User: The target is the Fe/S biogenesis protein NfuA from Baumannia cicadellinicola.

Target sequence: MIIITDTAQKYLTTLLAKQKSGTQIRVLVLNPGTPIAECSLSYCPIDTVTKKDIKLEFDQFCVYVDQLSTSYLEDALIDCVLDELGTQLIIQAPHLIEKIDSNTPLLERVNQIILSCINPQLANHGGKVTLITITEDMFAIIQFSGGCNGCSMVSYTLKEHIEKKLLQLFPELKGVKDLTQHNHSQYSFY

Starting minibinder: SIEREWVRYQRTLENLSPQSPEYRRRVREFFRERGVEFRIEGDTLYVREDGRELEFLLARQRYYYQ

Folding the sequences together gives this model.
């Protein structure tokens, strides 16, 4: 089900040694099987385990996962690497996100994600994003719009998050360009 | 829930060391804005919500979804 490398198991064991006795690991899954699914490693105090949890046994500890999430973690791999900032856990979860049909043209696949995942979030801020085109150089050209009631829906941080997510989901893309001109309309986004 | 909000927020911190002042400032601000009682001890973030105490791992994590 989930594979944890020897180096990652050793690292996690050192972290657990600092915790209350009996604490294990949990893989938390949000929105499993959807395009916006995410997962995270966290501690699992033994008194938080429920009958809905599946227990995975490893040499020095156990990993708990909600039973409804387990299929989305099939073939998952937990590793760790060392870089200039220290140890970093690497989690690969190839079945966590709803598959996008690879036979569908790239432009349609990107637009599908914008409409199903990105724009519903932006609607909470009164905005939306539109895919204009994908260039021959494989850049997605997008435009933010909507929302004029003092909602700064298109914060720099939110724009970066959306662009990062698109590049993550579509490795064919070399970049994302925001066509939105911030000389913009007076009361619109920007 | 605070659990779900934290998981999403933690992704924005993947390029910061958990020991850095900026990382800790952002974590403190996140919980403070939501009115949630919390504390940080070493590599563990303790969060109290609705009489429940949650323990989050403060470690650098990078995720790859196909």
């Amino acid at each position: 089900m989930i594979i944890i490398t020897d180096t990652a198991q050793k690292y996690l064991t050192t972290l657990l040694a600092k915790q209350k006795s009996g604490t294990q690991i949990r893989v938390l899954v949000l929105n499993p099987g959807t395009p916006i699914a995410e997962c995270s490693l966290s501690y699992c105090p033994i008194d938080t385990v429920t009958k809905k949890d599946i227990k995975l046994e490893f040499d020095q500890f156990c990993v708990y996962v909600d039973q409804l999430s387990t299929s989305y973690l099939e073939d998952a791999l937990i590793d760790c690497v060392l870089d200039e900032l220290g140890t970093q856990l690497i989690i690969q979860a190839p079945h966590l996100i709803e598959k996008i049909d690879s036979n569908t043209p790239l432009l349609e696949r990107v637009n599908q994600i914008i409409l199903s995942c990105i724009n519903p979030q932006l609607a909470n801020h009164g905005g939306k994003v539109t895919l204009i085109t994908i260039t021959e150089d494989m850049f997605a050209i997008i435009q933010f719009s909507g929302g004029c009631n003092g909602c700064s829906m298109v914060s720099y941080t939110l724009k970066e998050h959306i662009e990062k997510k698109l590049l993550q989901l579509f490795p064919e893309l070399k970049g994302v360009k925001d066509l939105t001109q911030h000389n913009h309309s007076q009361y619109s986004f920007y | 829930s605070i659990e779900r909000e934290w998981v999403r927020y933690q992704r924005t911190l993947e390029n910061l060391s958990p020991q850095s002042p900026e990382y800790r400032r952002r974590v403190r601000e996140f919980f403070r804005e939501r009115g949630v009682e919390f504390r940080i001890e070493g590599d563990t973030l303790y969060v109290r919500e609705d009489g429940r105490e949650l323990e989050f791992l403060l470690a650098r994590q990078r995720y790859y979804y196909q």

Reply: Every structure and effect on binding here is computationally predicted, not measured.

User: What does Glu3→Tyr/Ser17→Trp do to the binder?

Reply: Glu3, in the first helix, only grazes target Leu28, and loop residue Ser17 has no lasting contact. Predicted binding is reduced. The variant has no reliable pose, so contacts cannot explain why.

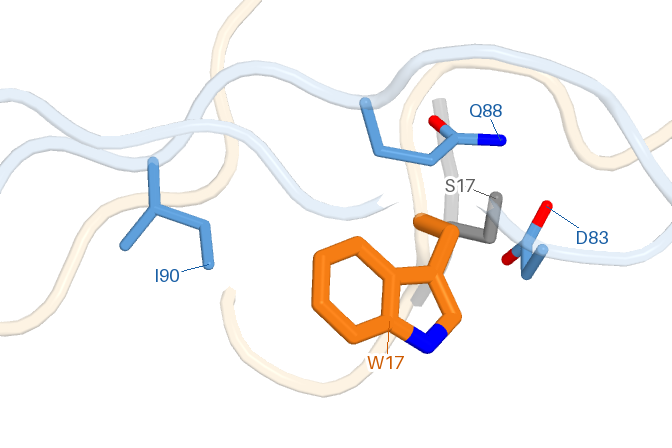
Ser17→Trp with the old binder overlaid on the new pose, showing the old side chain in gray, the new in orange, and target Asp83, Gln88 and Ile90 in blue. In every panel, a dashed line is a polar contact in that particular model; only those that persist from model to model count as bonds in the text.

User: What about Leu57→Ile/Gln61→Met?

Reply: Leu57, in strand 3, rests against target Leu15 and Tyr43. Gln61, in strand 4, touches target Leu89 and hydrogen-bonds to the Leu41 backbone. Predicted affinity is higher, making this the parent sequence for subsequent swaps. Ile57 meets target Leu41, Ser42 and Tyr43, and Met61 meets Leu41, Leu89 and Ile91. Both plausibly suit this largely hydrophobic patch, though neither swap is isolated.

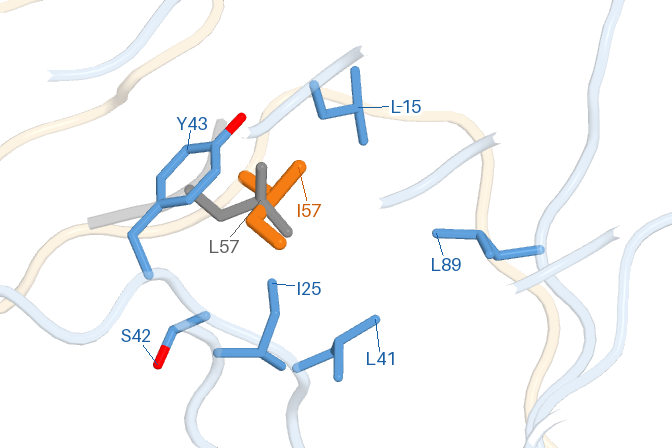
Leu57→Ile beside target Leu15, Leu41, Ser42 and Tyr43.

User: And Ser1→Gln/Tyr65→His?

Reply: Ser1 brushes target Gln121. Tyr65, in the binder's tail, lies against target Glu38, Cys39, Ala93, Leu96 and Ile97, hydrogen-bonding to Glu38 and the Cys39 backbone. The pair lowers predicted affinity. Gln1 hydrogen-bonds to target His161, but the smaller His65 retains only Ala93 and Leu96, and binder Arg11 loses its salt bridge to Glu38. Those losses may outweigh the gain.

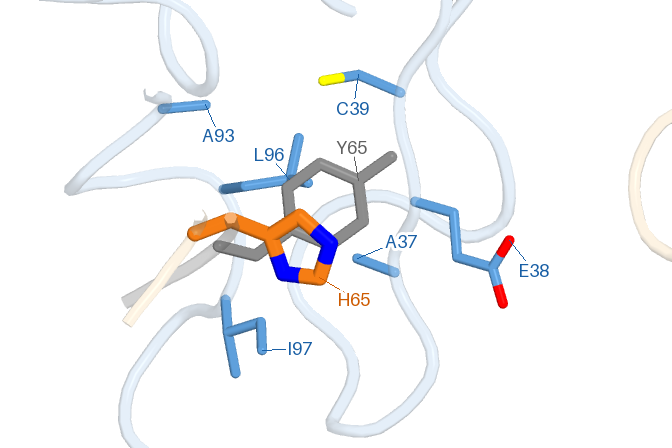
Tyr65→His among target Glu38, Cys39, Ala93 and Leu96.

User: How does Arg62→Ile/Tyr65→Trp fare?

Reply: Arg62, in strand 4, pairs backbone to backbone with target Leu89 and Ile91, while Tyr65 holds Glu38 and Cys39. Predicted binding is reduced. The pose shifts, with Ile62 pairing to target Ile91 and Ala93, and Trp65 moving to Ile97 through Ile100 and Leu169. Binder Arg8 and Arg11 lose their salt bridges to target Glu38, a likely cost.

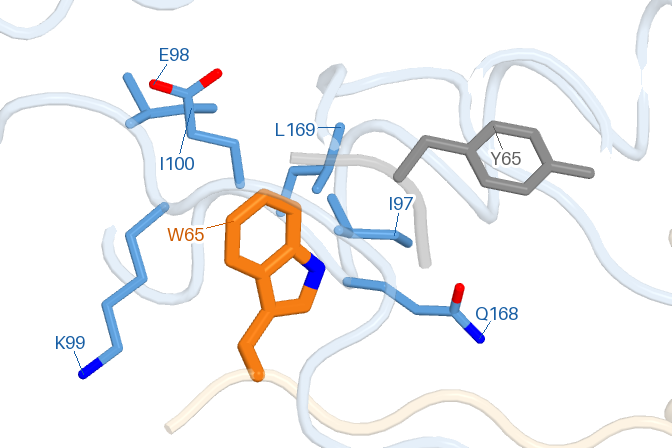
Tyr65→Trp near target Ile97, Ile100 and Leu169, with the old binder overlaid on the new pose.

User: What happens with Arg60→Tyr?

Reply: This loop arginine forms a salt bridge with target Asp83, touches Leu85 and Gln88, and hydrogen-bonds to the Gly86 backbone. Predicted affinity is lower. Tyrosine hydrogen-bonds to Asp83 and Gln88, but a neutral side chain apparently cannot replace the charge pair.

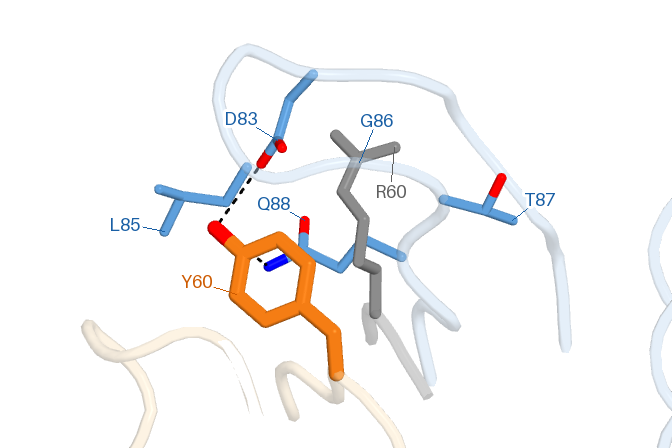
Arg60→Tyr beside target Asp83, Leu85 and Gln88.

User: And Tyr65→Trp alone?

Reply: Tyr65 spans target Glu38, Cys39 and the loop around Leu96. With tryptophan, predicted binding is reduced. The binder shifts again, putting Trp65 against target Ile97, Lys165 and Leu169 and breaking the Glu38 salt bridges. The larger ring probably does not fit tyrosine's site.

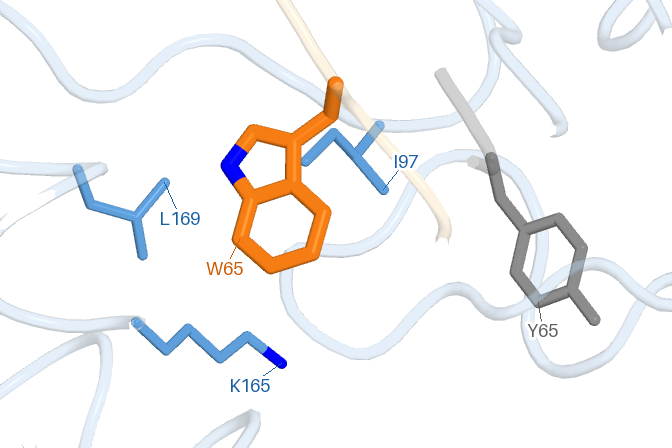
Tyr65→Trp near target Ile97, Lys165 and Leu169, with the old binder overlaid on the new pose.

User: What about Tyr65→Lys?

Reply: The same tyrosine contacts are at stake, and predicted binding is essentially unchanged, so the parent sequence stays. Lys65 touches target Ile97 and hydrogen-bonds to the Pro35 backbone, while binder Tyr63 picks up target Ala37 and Glu38. These contacts may compensate, so a ring seems dispensable here.

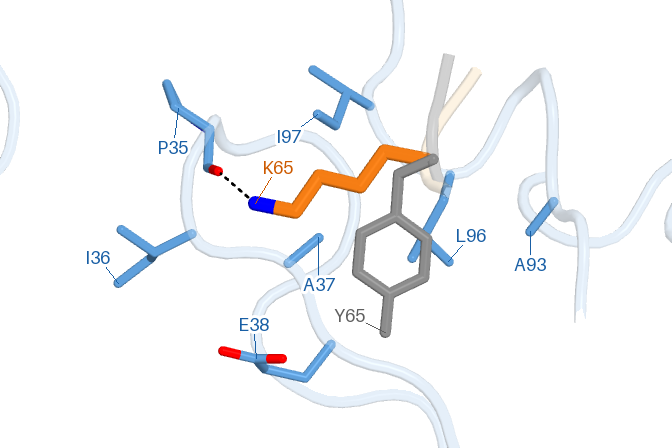
Tyr65→Lys among target Pro35, Glu38 and Ile97.

User: And Tyr64→Asn?

Reply: Tyr64, in strand 4, covers target Ile90 and Gln92 and makes backbone hydrogen bonds with Ile91 and Ala93. This round gives lower predicted affinity. Asparagine keeps the backbone pairing and Gln92 but loses Ile90, suggesting that covering this hydrophobic side chain matters.

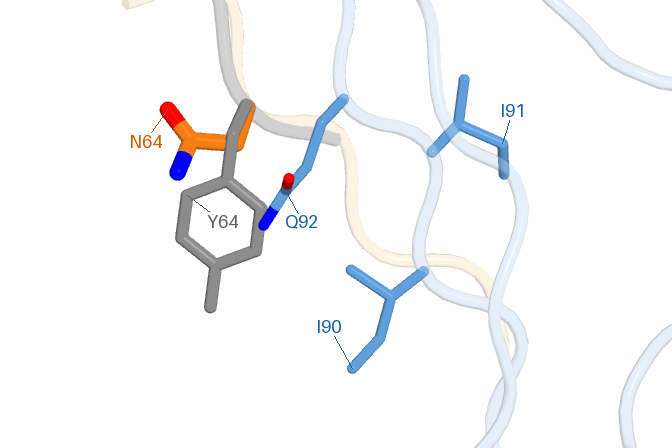
Tyr64→Asn beside target Ile90, Ile91 and Gln92.

User: What does Arg4→Glu do?

Reply: Arg4, in the first helix, touches target Glu38 but sits near the similarly positive Lys165. Predicted binding is improved, and the swap is kept. Glu4 contacts target Leu30 and hydrogen-bonds to Asn31, and reversing the charge probably relieves repulsion.

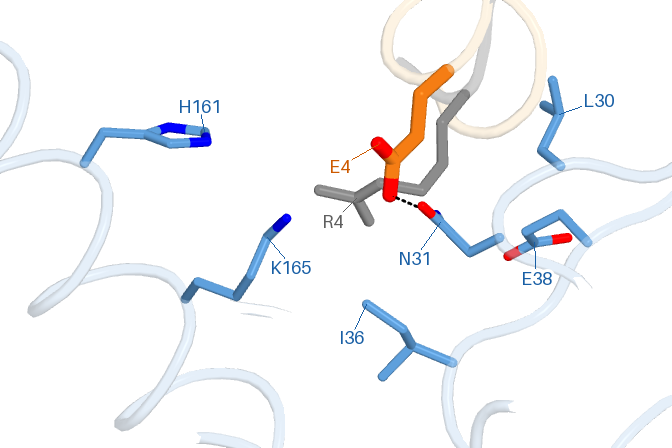
Arg4→Glu among target Leu30, Asn31, Glu38 and Lys165.

User: How about Glu3→Asp/Ile57→Leu?

Reply: Glu3 skims target Leu28 and Leu30, while Ile57 sits on Leu41, Ser42 and Tyr43. Predicted affinity is lower. Asp3 hardly reaches Leu30, Leu57 returns to target Leu15 and Tyr43, and binder Glu55 loses its backbone pairing with Tyr43. Isoleucine's branching may seat the strand better, although Asp3 could contribute.

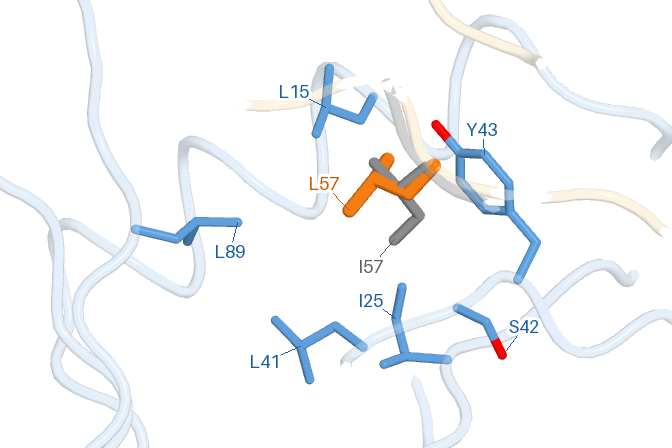
Ile57→Leu beside target Leu15, Leu41, Ser42 and Tyr43.

User: And Gln19→Arg?

Reply: This binder loop glutamine has no consistent target partner. Predicted affinity is slightly higher, so Arg19 joins the parent sequence. It lies near target Lys18, a like charge, which does not explain the gain. Small changes elsewhere, including a hydrogen bond from binder Gln10 to target Ser40, might help.

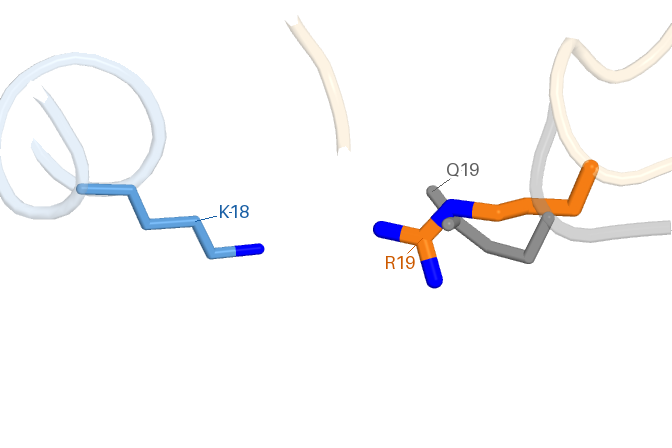
Binder Gln19→Arg near target Lys18.

User: What comes of Leu54→Tyr/Glu55→Met?

Reply: In strand 3, Leu54 makes no stable contact, while Glu55 touches target Tyr43 and pairs with its backbone. Predicted binding is improved, and both swaps carry forward. Tyr54 finds no regular partner, but Met55 keeps Tyr43 and adds target Gln19 and Pro45. A nonpolar side chain may suit that surface, though the swaps' effects cannot be separated.

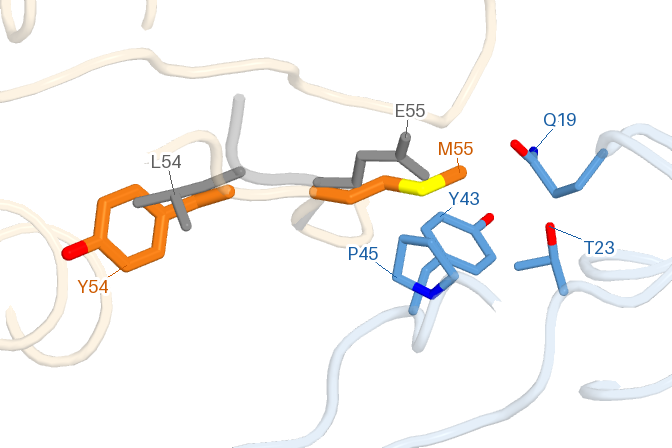
Leu54→Tyr/Glu55→Met with target Gln19, Tyr43 and Pro45.

User: And Arg60→Thr/Tyr63→Ile?

Reply: Arg60 bridges to target Asp83. Tyr63, in strand 4, contacts target Cys39, Ser40 and Ile91 and hydrogen-bonds to the Leu41 backbone. Together the swaps reduce predicted binding. Thr60 keeps target Gln88 and Leu89 but lacks the salt bridge, and Ile63 keeps only Cys39 and Ile91. Either shortened side chain could be responsible.

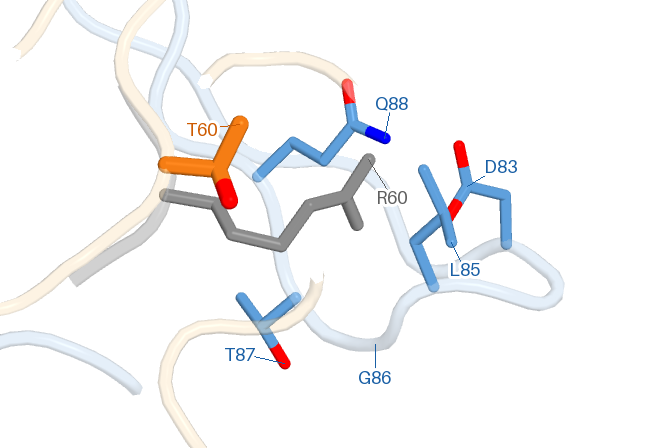
Arg60→Thr beside target Asp83, Leu85 and Gln88.

User: What about Glu3→Val/Met55→Leu?

Reply: Glu3 now leans on target Leu28, and Met55 on target Gln19, Tyr43 and Pro45. Predicted binding is slightly improved, giving a new parent sequence. Val3 meets target Leu30, plausibly a better hydrophobic match, while Leu55 retains Tyr43 and Pro45.

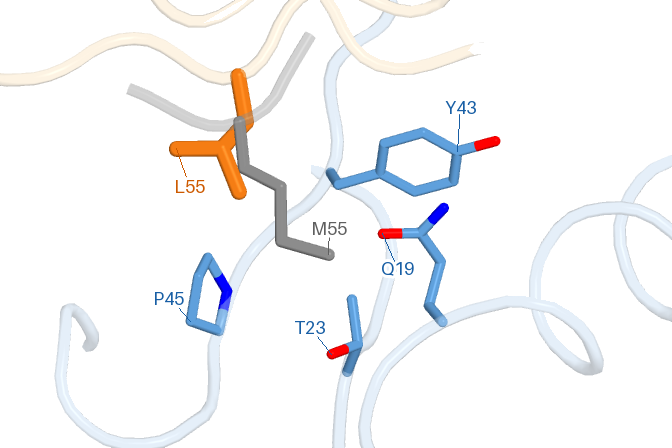
Met55→Leu beside target Gln19, Tyr43 and Pro45.

User: How does Val7→Tyr/Arg11→Lys fare?

Reply: In the first helix, Val7 nestles against target Leu30, Glu38 and Ser40, while Arg11 bridges to Glu38 and hydrogen-bonds to the Cys39 backbone. Predicted affinity is far lower. Lys11 preserves those interactions, but Tyr7 reaches target Leu28, Ser40 and Ser42, and the helix loses its hydrogen bonds to target Asn31 and Ile36. Tyrosine's bulk may displace the helix, though neither swap is tested alone.

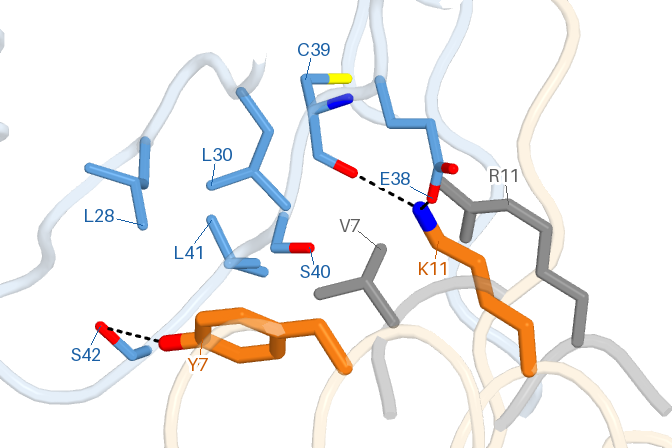
Val7→Tyr/Arg11→Lys with target Leu28, Leu30, Glu38, Ser40 and Ser42.

User: And Leu55→Met?

Reply: Leu55 touches target Tyr43 and Pro45. Predicted binding is about the same, so leucine stays. Methionine makes matching contacts, which suggests that the slight gain from Glu3→Val/Met55→Leu owes more to valine.

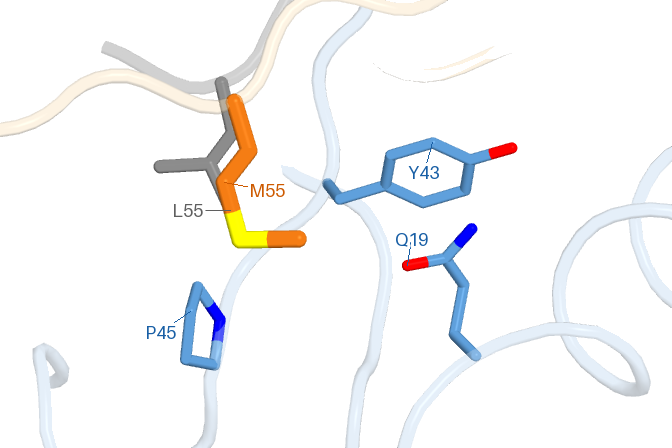
Leu55→Met beside target Gln19, Tyr43 and Pro45.

User: Which design comes out best, and what does this target want?

Reply: The best carries Glu3→Val/Arg4→Glu/Gln19→Arg/Leu54→Tyr/Glu55→Leu/Leu57→Ile/Gln61→Met. Its interface is confidently modelled, and its predicted affinity is far higher than the starting design's.

Final sequence: SIVEEWVRYQRTLENLSPRSPEYRRRVREFFRERGVEFRIEGDTLYVREDGREYLFILARMRYYYQ

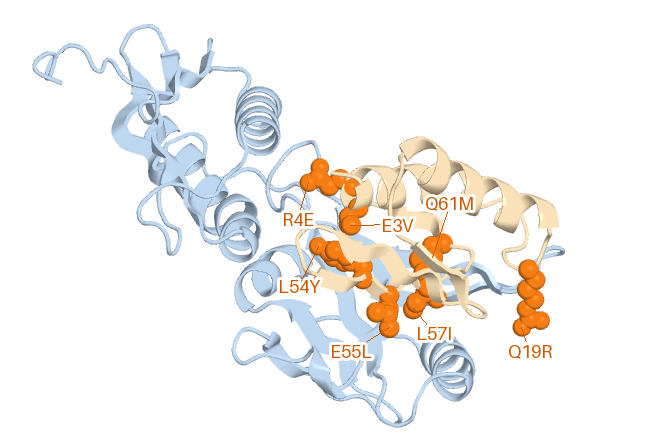
The final complex, with the target pale blue, the binder pale orange and side chains that differ from the start as orange spheres.

The predictions favor binder strands that pair with the target backbone at Tyr43 and from Leu89 to Ala93, carrying largely hydrophobic side chains: leucine or methionine at 55, isoleucine at 57, methionine at 61, and tyrosines at 63 and 64. On the binder's helix, they favor small nonpolar residues at 3 and 7 against target Leu30. Complementary charges complete the modelled interface, with binder Glu4 facing target Lys165, Arg8 and Arg11 facing Glu38, and Arg60 facing Asp83.

Binder position 65 accepts tyrosine or lysine. The predictions argue against tryptophan there, arginine at 4, asparagine at 64 and losing the charge at 60. Histidine at 65 and a bulky residue at 7 also look unfavorable, though that evidence comes only from paired swaps.